Designing a minibinder for a DUF211 domain-containing protein

The target is a DUF211 domain-containing protein from Thermoproteaceae: MVGLRRVVLDVDVPSSISTVELADKLGRVSGVKAVNITVTDTDVEVLGLVIVIEGDNIDYNGVKGVIEDLGGAIRSVDQVIVGEYILEINPQLLKEK

The starting design is an 84-residue minibinder: SEIEEELVEKVEELLEKLNVEVDADDKEEREEFFDGLIDGALKIYKAFRENGIDVTITAYPKKDKEKNKMTVRARLQIYERLKQ

This is the structural model for those sequences.
Amino acid sequence: MVGLRRVVLDVDVPSSISTVELADKLGRVSGVKAVNITVTDTDVEVLGLVIVIEGDNIDYNGVKGVIEDLGGAIRSVDQVIVGEYILEINPQLLKEK
Amino acid sequence: SEIEEELVEKVEELLEKLNVEVDADDKEEREEFFDGLIDGALKIYKAFRENGIDVTITAYPKKDKEKNKMTVRARLQIYERLKQ
């Protein structure tokens, strides 16, 4: 089970959007196992979010679709991880300490 | 190990191709850049995998507003399996 394991997205959504609903819908995308949404900027009409999506072979086009269907826009992709392990949480790499 | 070095050189070549002039304010150009980055990272991973080498590719795309272009900083981690 390999492929896209994490994307970190900088996203703007309408301020009326429920971040809980957004996280739930993102979690239903193929390959997604965990979603973390942090509000980083607030405006009268727009929320700025940092969204961390982790999983196994994440369907990035599905992630884009969910965000866009709720009226959001991806401003940037801040991190992409592809491969066997995520460095920060890989116990085998930490074992060498 | 010679295979690893050759594949690393190909990774470096691909990353050079991703450092292109992209209008950072143009939504379509940004989306194409990000799509290409993800697809490219997956292709690189697959090439290592086909040669029996476990790797993780971490990429950090950045918007360079001074030059109006997208750049990518990437890390390639190659694992020797420490089989328990």

The binder's first strand pairs with the target through backbone hydrogen bonds, A59 to V80, I57 to V82 and V55 to E84. Alongside, its second helix lays F34, I38, L42 and Y45 on a largely nonpolar surface that includes target V2, V77, V80 and V82. Binder D35 and R49 form salt bridges with target K64 and E84.

All structures here, and every gain, loss or neutral effect, are computed rather than measured. Each step alters the parent sequence, meaning the best design so far.

Step 1. Introduced into the parent sequence, Q to M at position 77 produces no net change in predicted binding. On the binder's second strand, glutamine only grazes target L87, while methionine packs against L87 and I89. The binder's V55 loses its backbone bond to target E84, however, which may offset this. The parent stays.

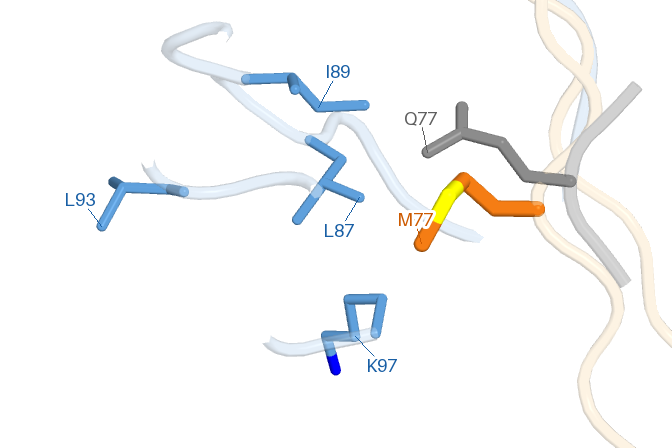
Q to M at position 77 near target L87 and I89, with the old side chain gray, the new one orange and target residues blue. Here and below, any dashes link polar atoms that lie close in one sampled model; a bond that most other predictions lack is treated as absent in the text.

Step 2. Upon substituting D to F at position 54, A to P at 59, Y to K at 60 and P to V at 61, the complex is predicted to form less readily. No reliable pose emerges, and the set is dropped. Proline at 59 is one suspect, since it lacks the backbone NH used in pairing with target V80.

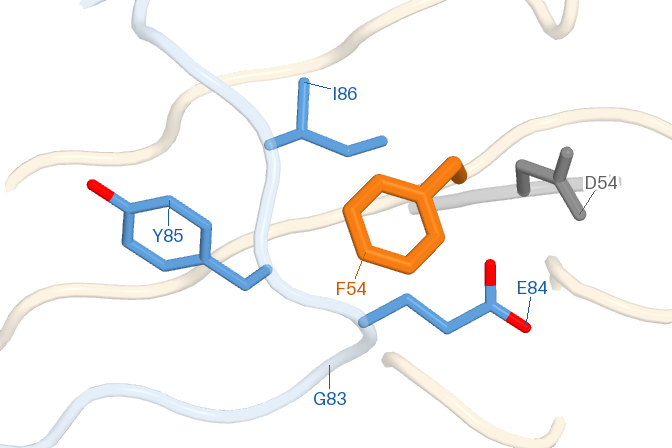
D to F at position 54, with target G83, E84 and Y85.

Step 3. Taken together, F to Y at position 34 and L to K at 82 appear to favor binding in the model. Tyrosine keeps the helix's packing on target S76 and V77 and adds a hydrogen bond to the V77 backbone. Binder position 82 makes no lasting contact either way, so tyrosine is the likelier contributor, though it is not isolated. Both are carried forward.

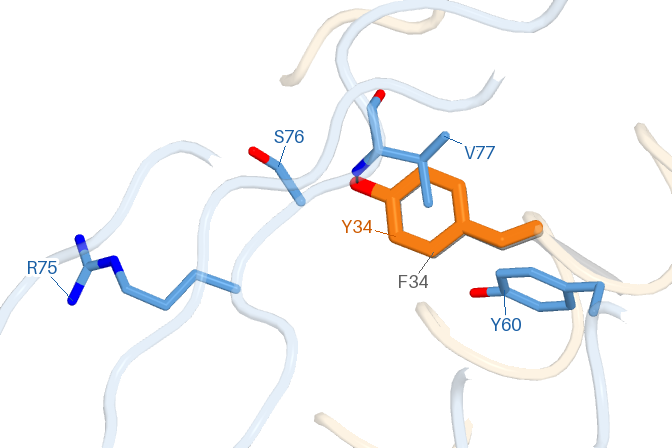
F to Y at position 34, with target S76 and V77.

Step 4. In terms of predicted binding, Y to F at position 60 is neither a gain nor a loss. This strand residue gives up its hydrogen bond to target Q79 but still packs there, suggesting that the hydroxyl is dispensable. The parent is unchanged.

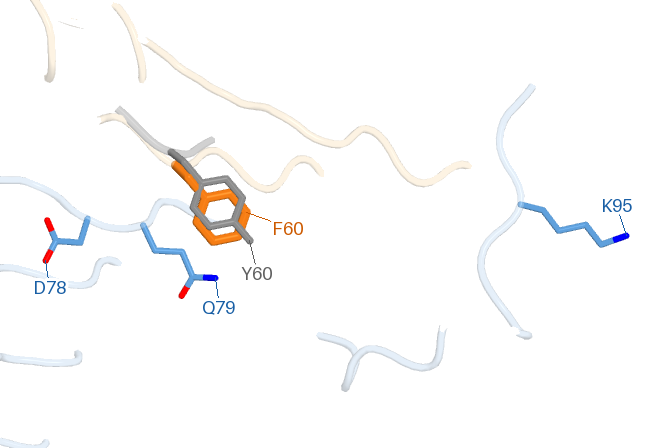
Y to F at position 60, with target D78 and Q79.

Step 5. With V to E at position 55, P to N at 61 and R to W at 81, the computed verdict on binding is much worsened. In the parent, V55 pairs with target E84, P61 rests on V77 and R81 merely brushes E84. The variant has no dependable pose and is discarded. Putting an acid beside target E84 may contribute.

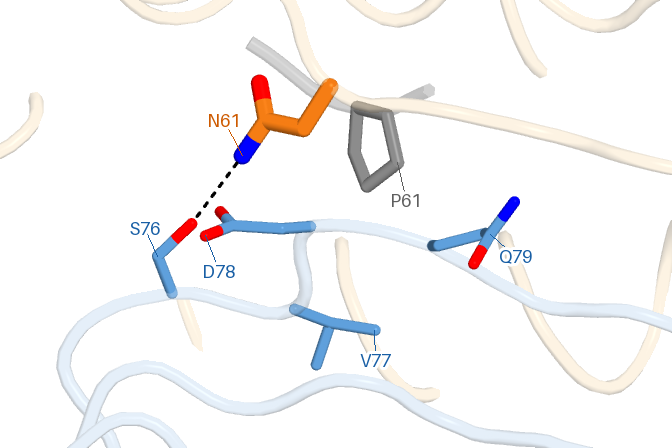
P to N at position 61, with target V77 and D78.

Step 6. In the variant with R to D at position 30, Y to L at 34 and R to I at 49, predicted recognition of the target is far poorer. These helix substitutions remove side chains that hydrogen-bond to the backbone of target R75 and V77 and pack on M1. The model cannot place the binder with confidence, so individual effects are unknown. None is kept.

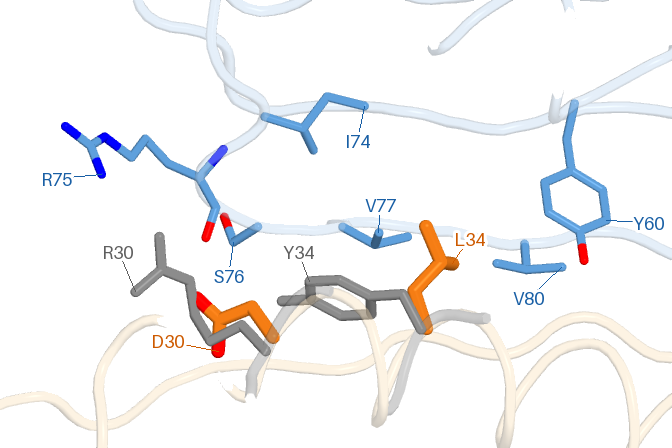
Y to L at position 34 and R to D at 30, with target R75, S76 and V77.

Step 7. Introduced into the parent sequence, A to V at position 59, P to E at 61 and Y to W at 79 produce a large predicted loss in binding. The parent's residues pair with target V80, rest on V77 and graze L87, respectively. The variant's pose is uncertain, but glutamate at 61 could be repelled by target D78. The parent stands.

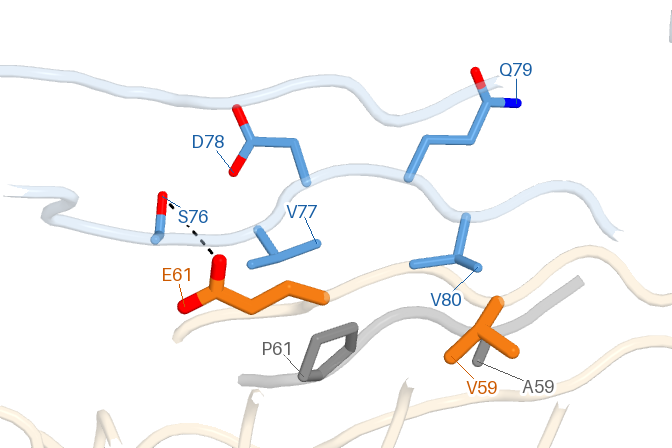
P to E at position 61 and A to V at 59, with target V77, D78 and V80.

Step 8. Upon substituting L to F at position 37, L to I at 42 and I to M at 57, the complex is expected to form less readily. F37 gains packing on target V77 and V80, but binder I38 loses V80. Position 42 shifts from target G3 and V82 to V2, while M57 preserves strand pairing. The helix may fit less well, and the set is dropped.

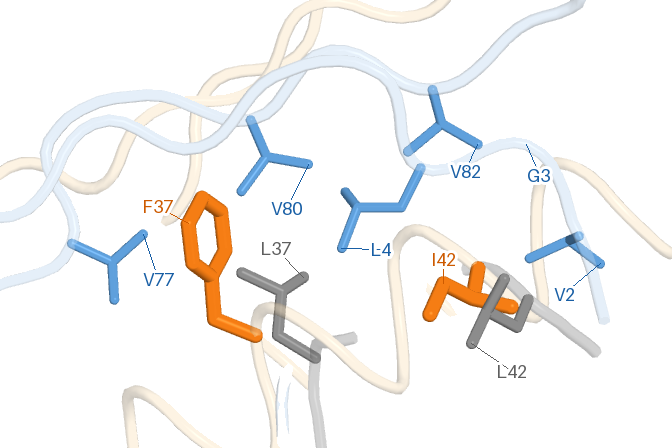
L to I at position 42 and L to F at 37, with target V2, V77, V80 and V82.

Step 9. Taken together, K to Q at position 27, D to L at 54 and Y to F at 60 appear to favor modelled binding. In the binder's loop, leucine still packs on target E84 but removes a like-charge pairing. F60 packs on target Q79 and L94, and position 27 has no stable contact. Since F60 alone is neutral in step 4, relief of repulsion is a plausible explanation. All three enter the parent.

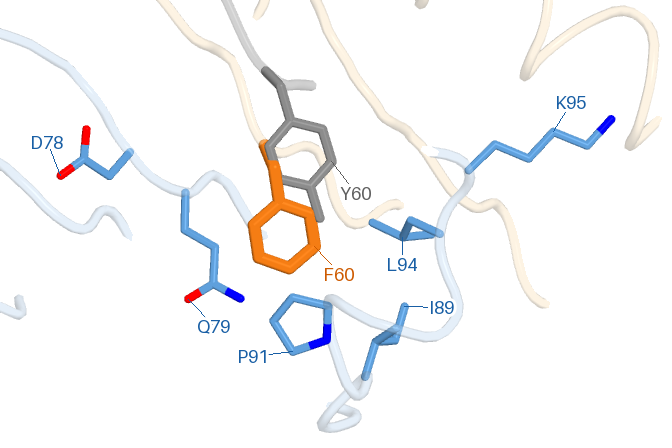
Y to F at position 60, with target Q79 and L94.

Step 10. In terms of predicted binding, A to L at position 59 is an improvement. Backbone pairing with target V80 persists, and binder T58 regains packing on Q79, though V55 loses its bond to E84. Leucine may fill space better beside the paired strands, but the contacts do not establish this. It is retained.

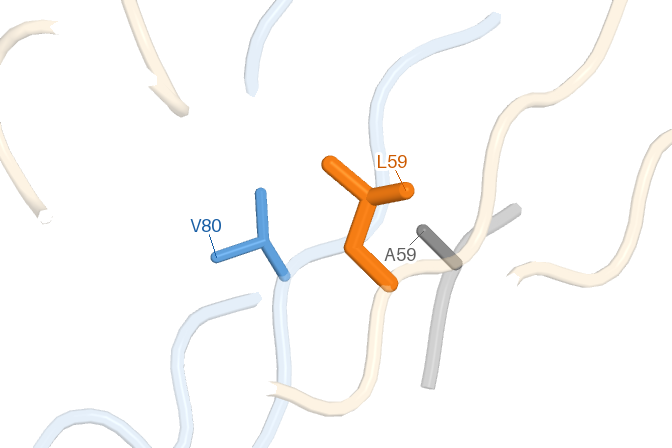
A to L at position 59, with target V80.

Step 11. For E to I at position 80, the computed verdict on binding is sharply worsened. Neither side chain in this binder loop holds a target contact, and elsewhere the V55 bond returns and L59 packs on target V80. The contacts do not explain the loss. Glutamate stays.

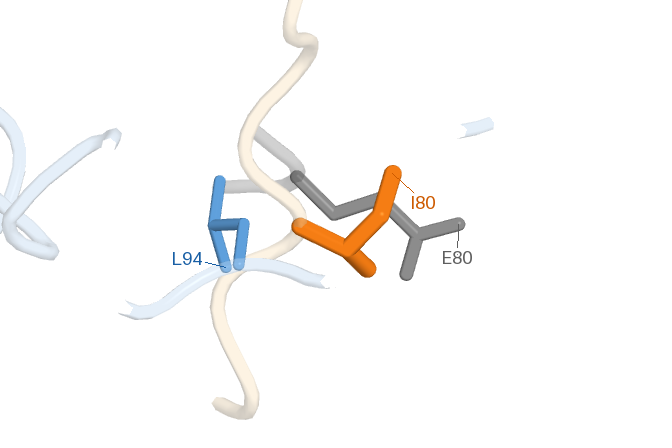
E to I at position 80, with target L94.

Step 12. In the variant with E to D at position 31, L to V at 42, T to V at 58 and Y to D at 79, predicted recognition is better. The shorter D31 no longer sits close to target E68, which may ease repulsion. The others shed contacts: V42 keeps only target V82, V58 keeps only I81, and D79 just skims Y85 and L87. No substitution can be credited alone, and all four are adopted.

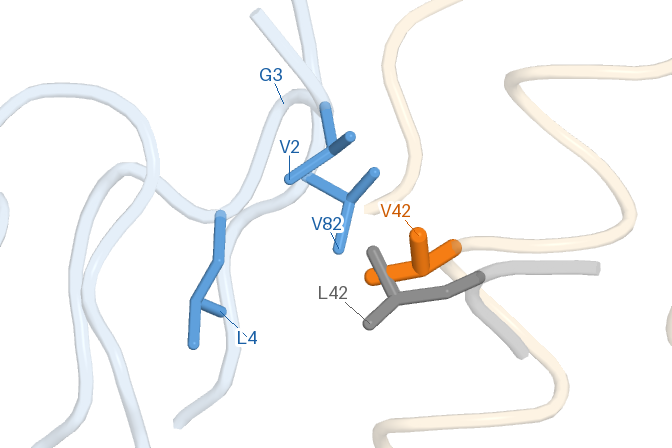
L to V at position 42, with target G3, L4 and V82.

Step 13. Introduced into the parent sequence, L to Y at position 76 and D to L at 79 leave predicted binding about the same. Position 76 loses a faint contact with target L94, while L79 restores packing on Y85. That packing seems to matter little, and the parent stays.

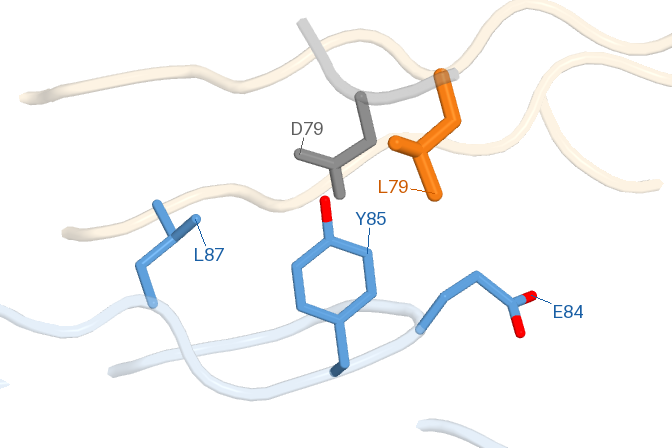
D to L at position 79, with target Y85 and L87.

Step 14. Upon substituting Y to W at position 45 and I to S at 57, the complex is predicted to form much less readily. Tryptophan reaches target M1 but loses G3 and E84, including tyrosine's hydrogen bond. Serine still pairs with target V82 but offers little nonpolar bulk. Either could be costly, and neither is kept.

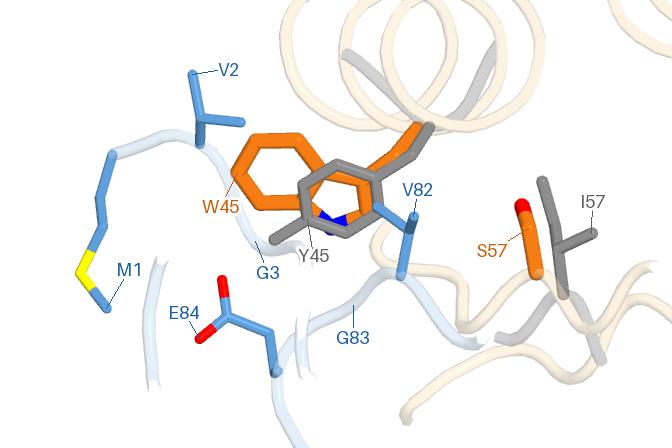
Y to W at position 45 and I to S at 57, with target M1, V82 and E84.

Step 15. Taken together, E to D at position 12, R to M at 49 and P to R at 61 appear to strongly disfavor computed binding. Position 12 has no persistent target contact, and M49 forfeits the salt bridge to target E84. R61 leaves target V77 but bonds to S76 and D78, including a new salt bridge. These exposed polar contacts may not repay the losses. The set is discarded.

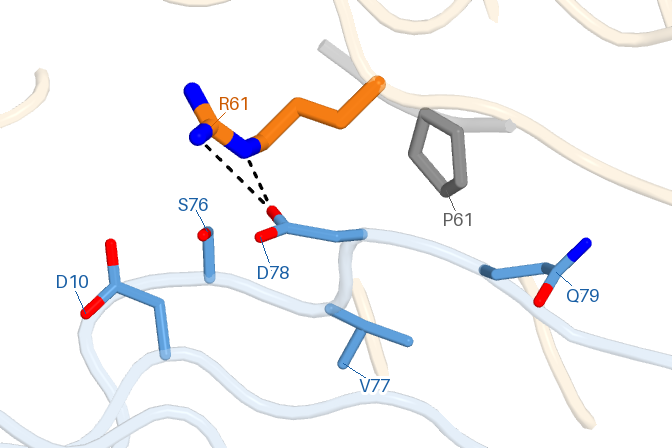
P to R at position 61, with target S76, V77 and D78.

Step 16. In terms of predicted binding, Q to H at position 77 is level with the parent. Glutamine brushes target L87 and N90, and histidine only L87. As in step 1, the position seems tolerant, and glutamine remains.

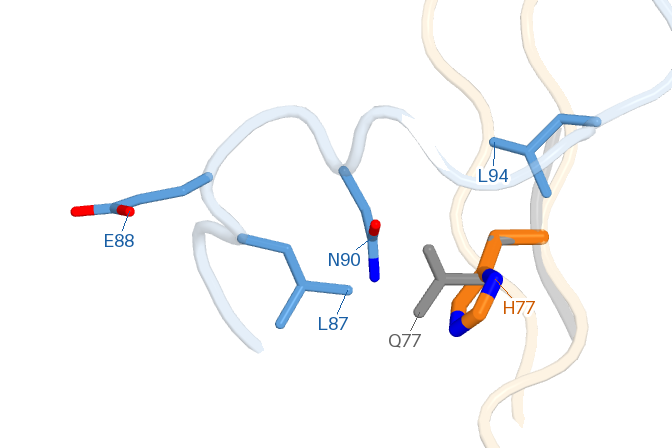
Q to H at position 77, with target L87 and N90.

The best design combines steps 3, 9, 10 and 12, and is predicted to bind far better than the start, with a confidently modelled interface: SEIEEELVEKVEELLEKLNVEVDADDQEERDEFYDGLIDGAVKIYKAFRENGILVTIVLFPKKDKEKNKMTVRARLQIDERKKQ

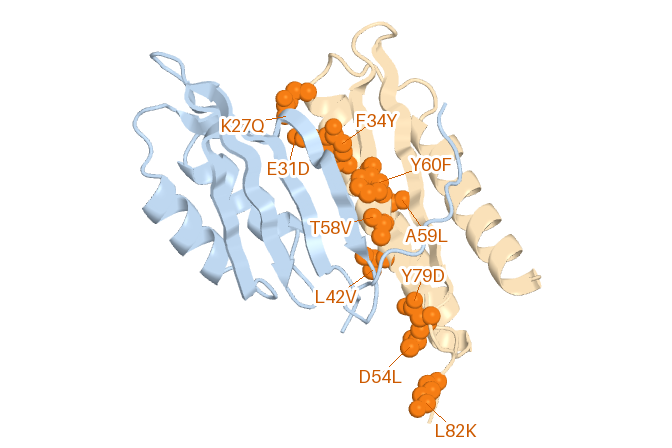
The final complex, with the target pale blue, the binder pale orange and side chains that differ from the start as orange spheres.

The predictions favor a binder strand that pairs with target V80 and V82 through I57 and L59, with leucine preferred to alanine at 59. Nonpolar V58, F60 and P61 cover target I81, Q79 and V77. On the helix, the favored design has tyrosine at 34 against target S76 and V77, aliphatic residues at 38 and 42, and Y45 packing on V82 and hydrogen-bonding to E84. Around this core, binder Q27 and R30 bond to the target backbone, while D35 and R49 complement target K64 and E84.

The predictions also suggest avoiding acids close to target E68 and E84, and isoleucine at binder position 80. Every variant replacing P61, R49 or I57 fares worse, though always alongside other substitutions. Extra packing from binder positions 77 and 79 brings no predicted gain.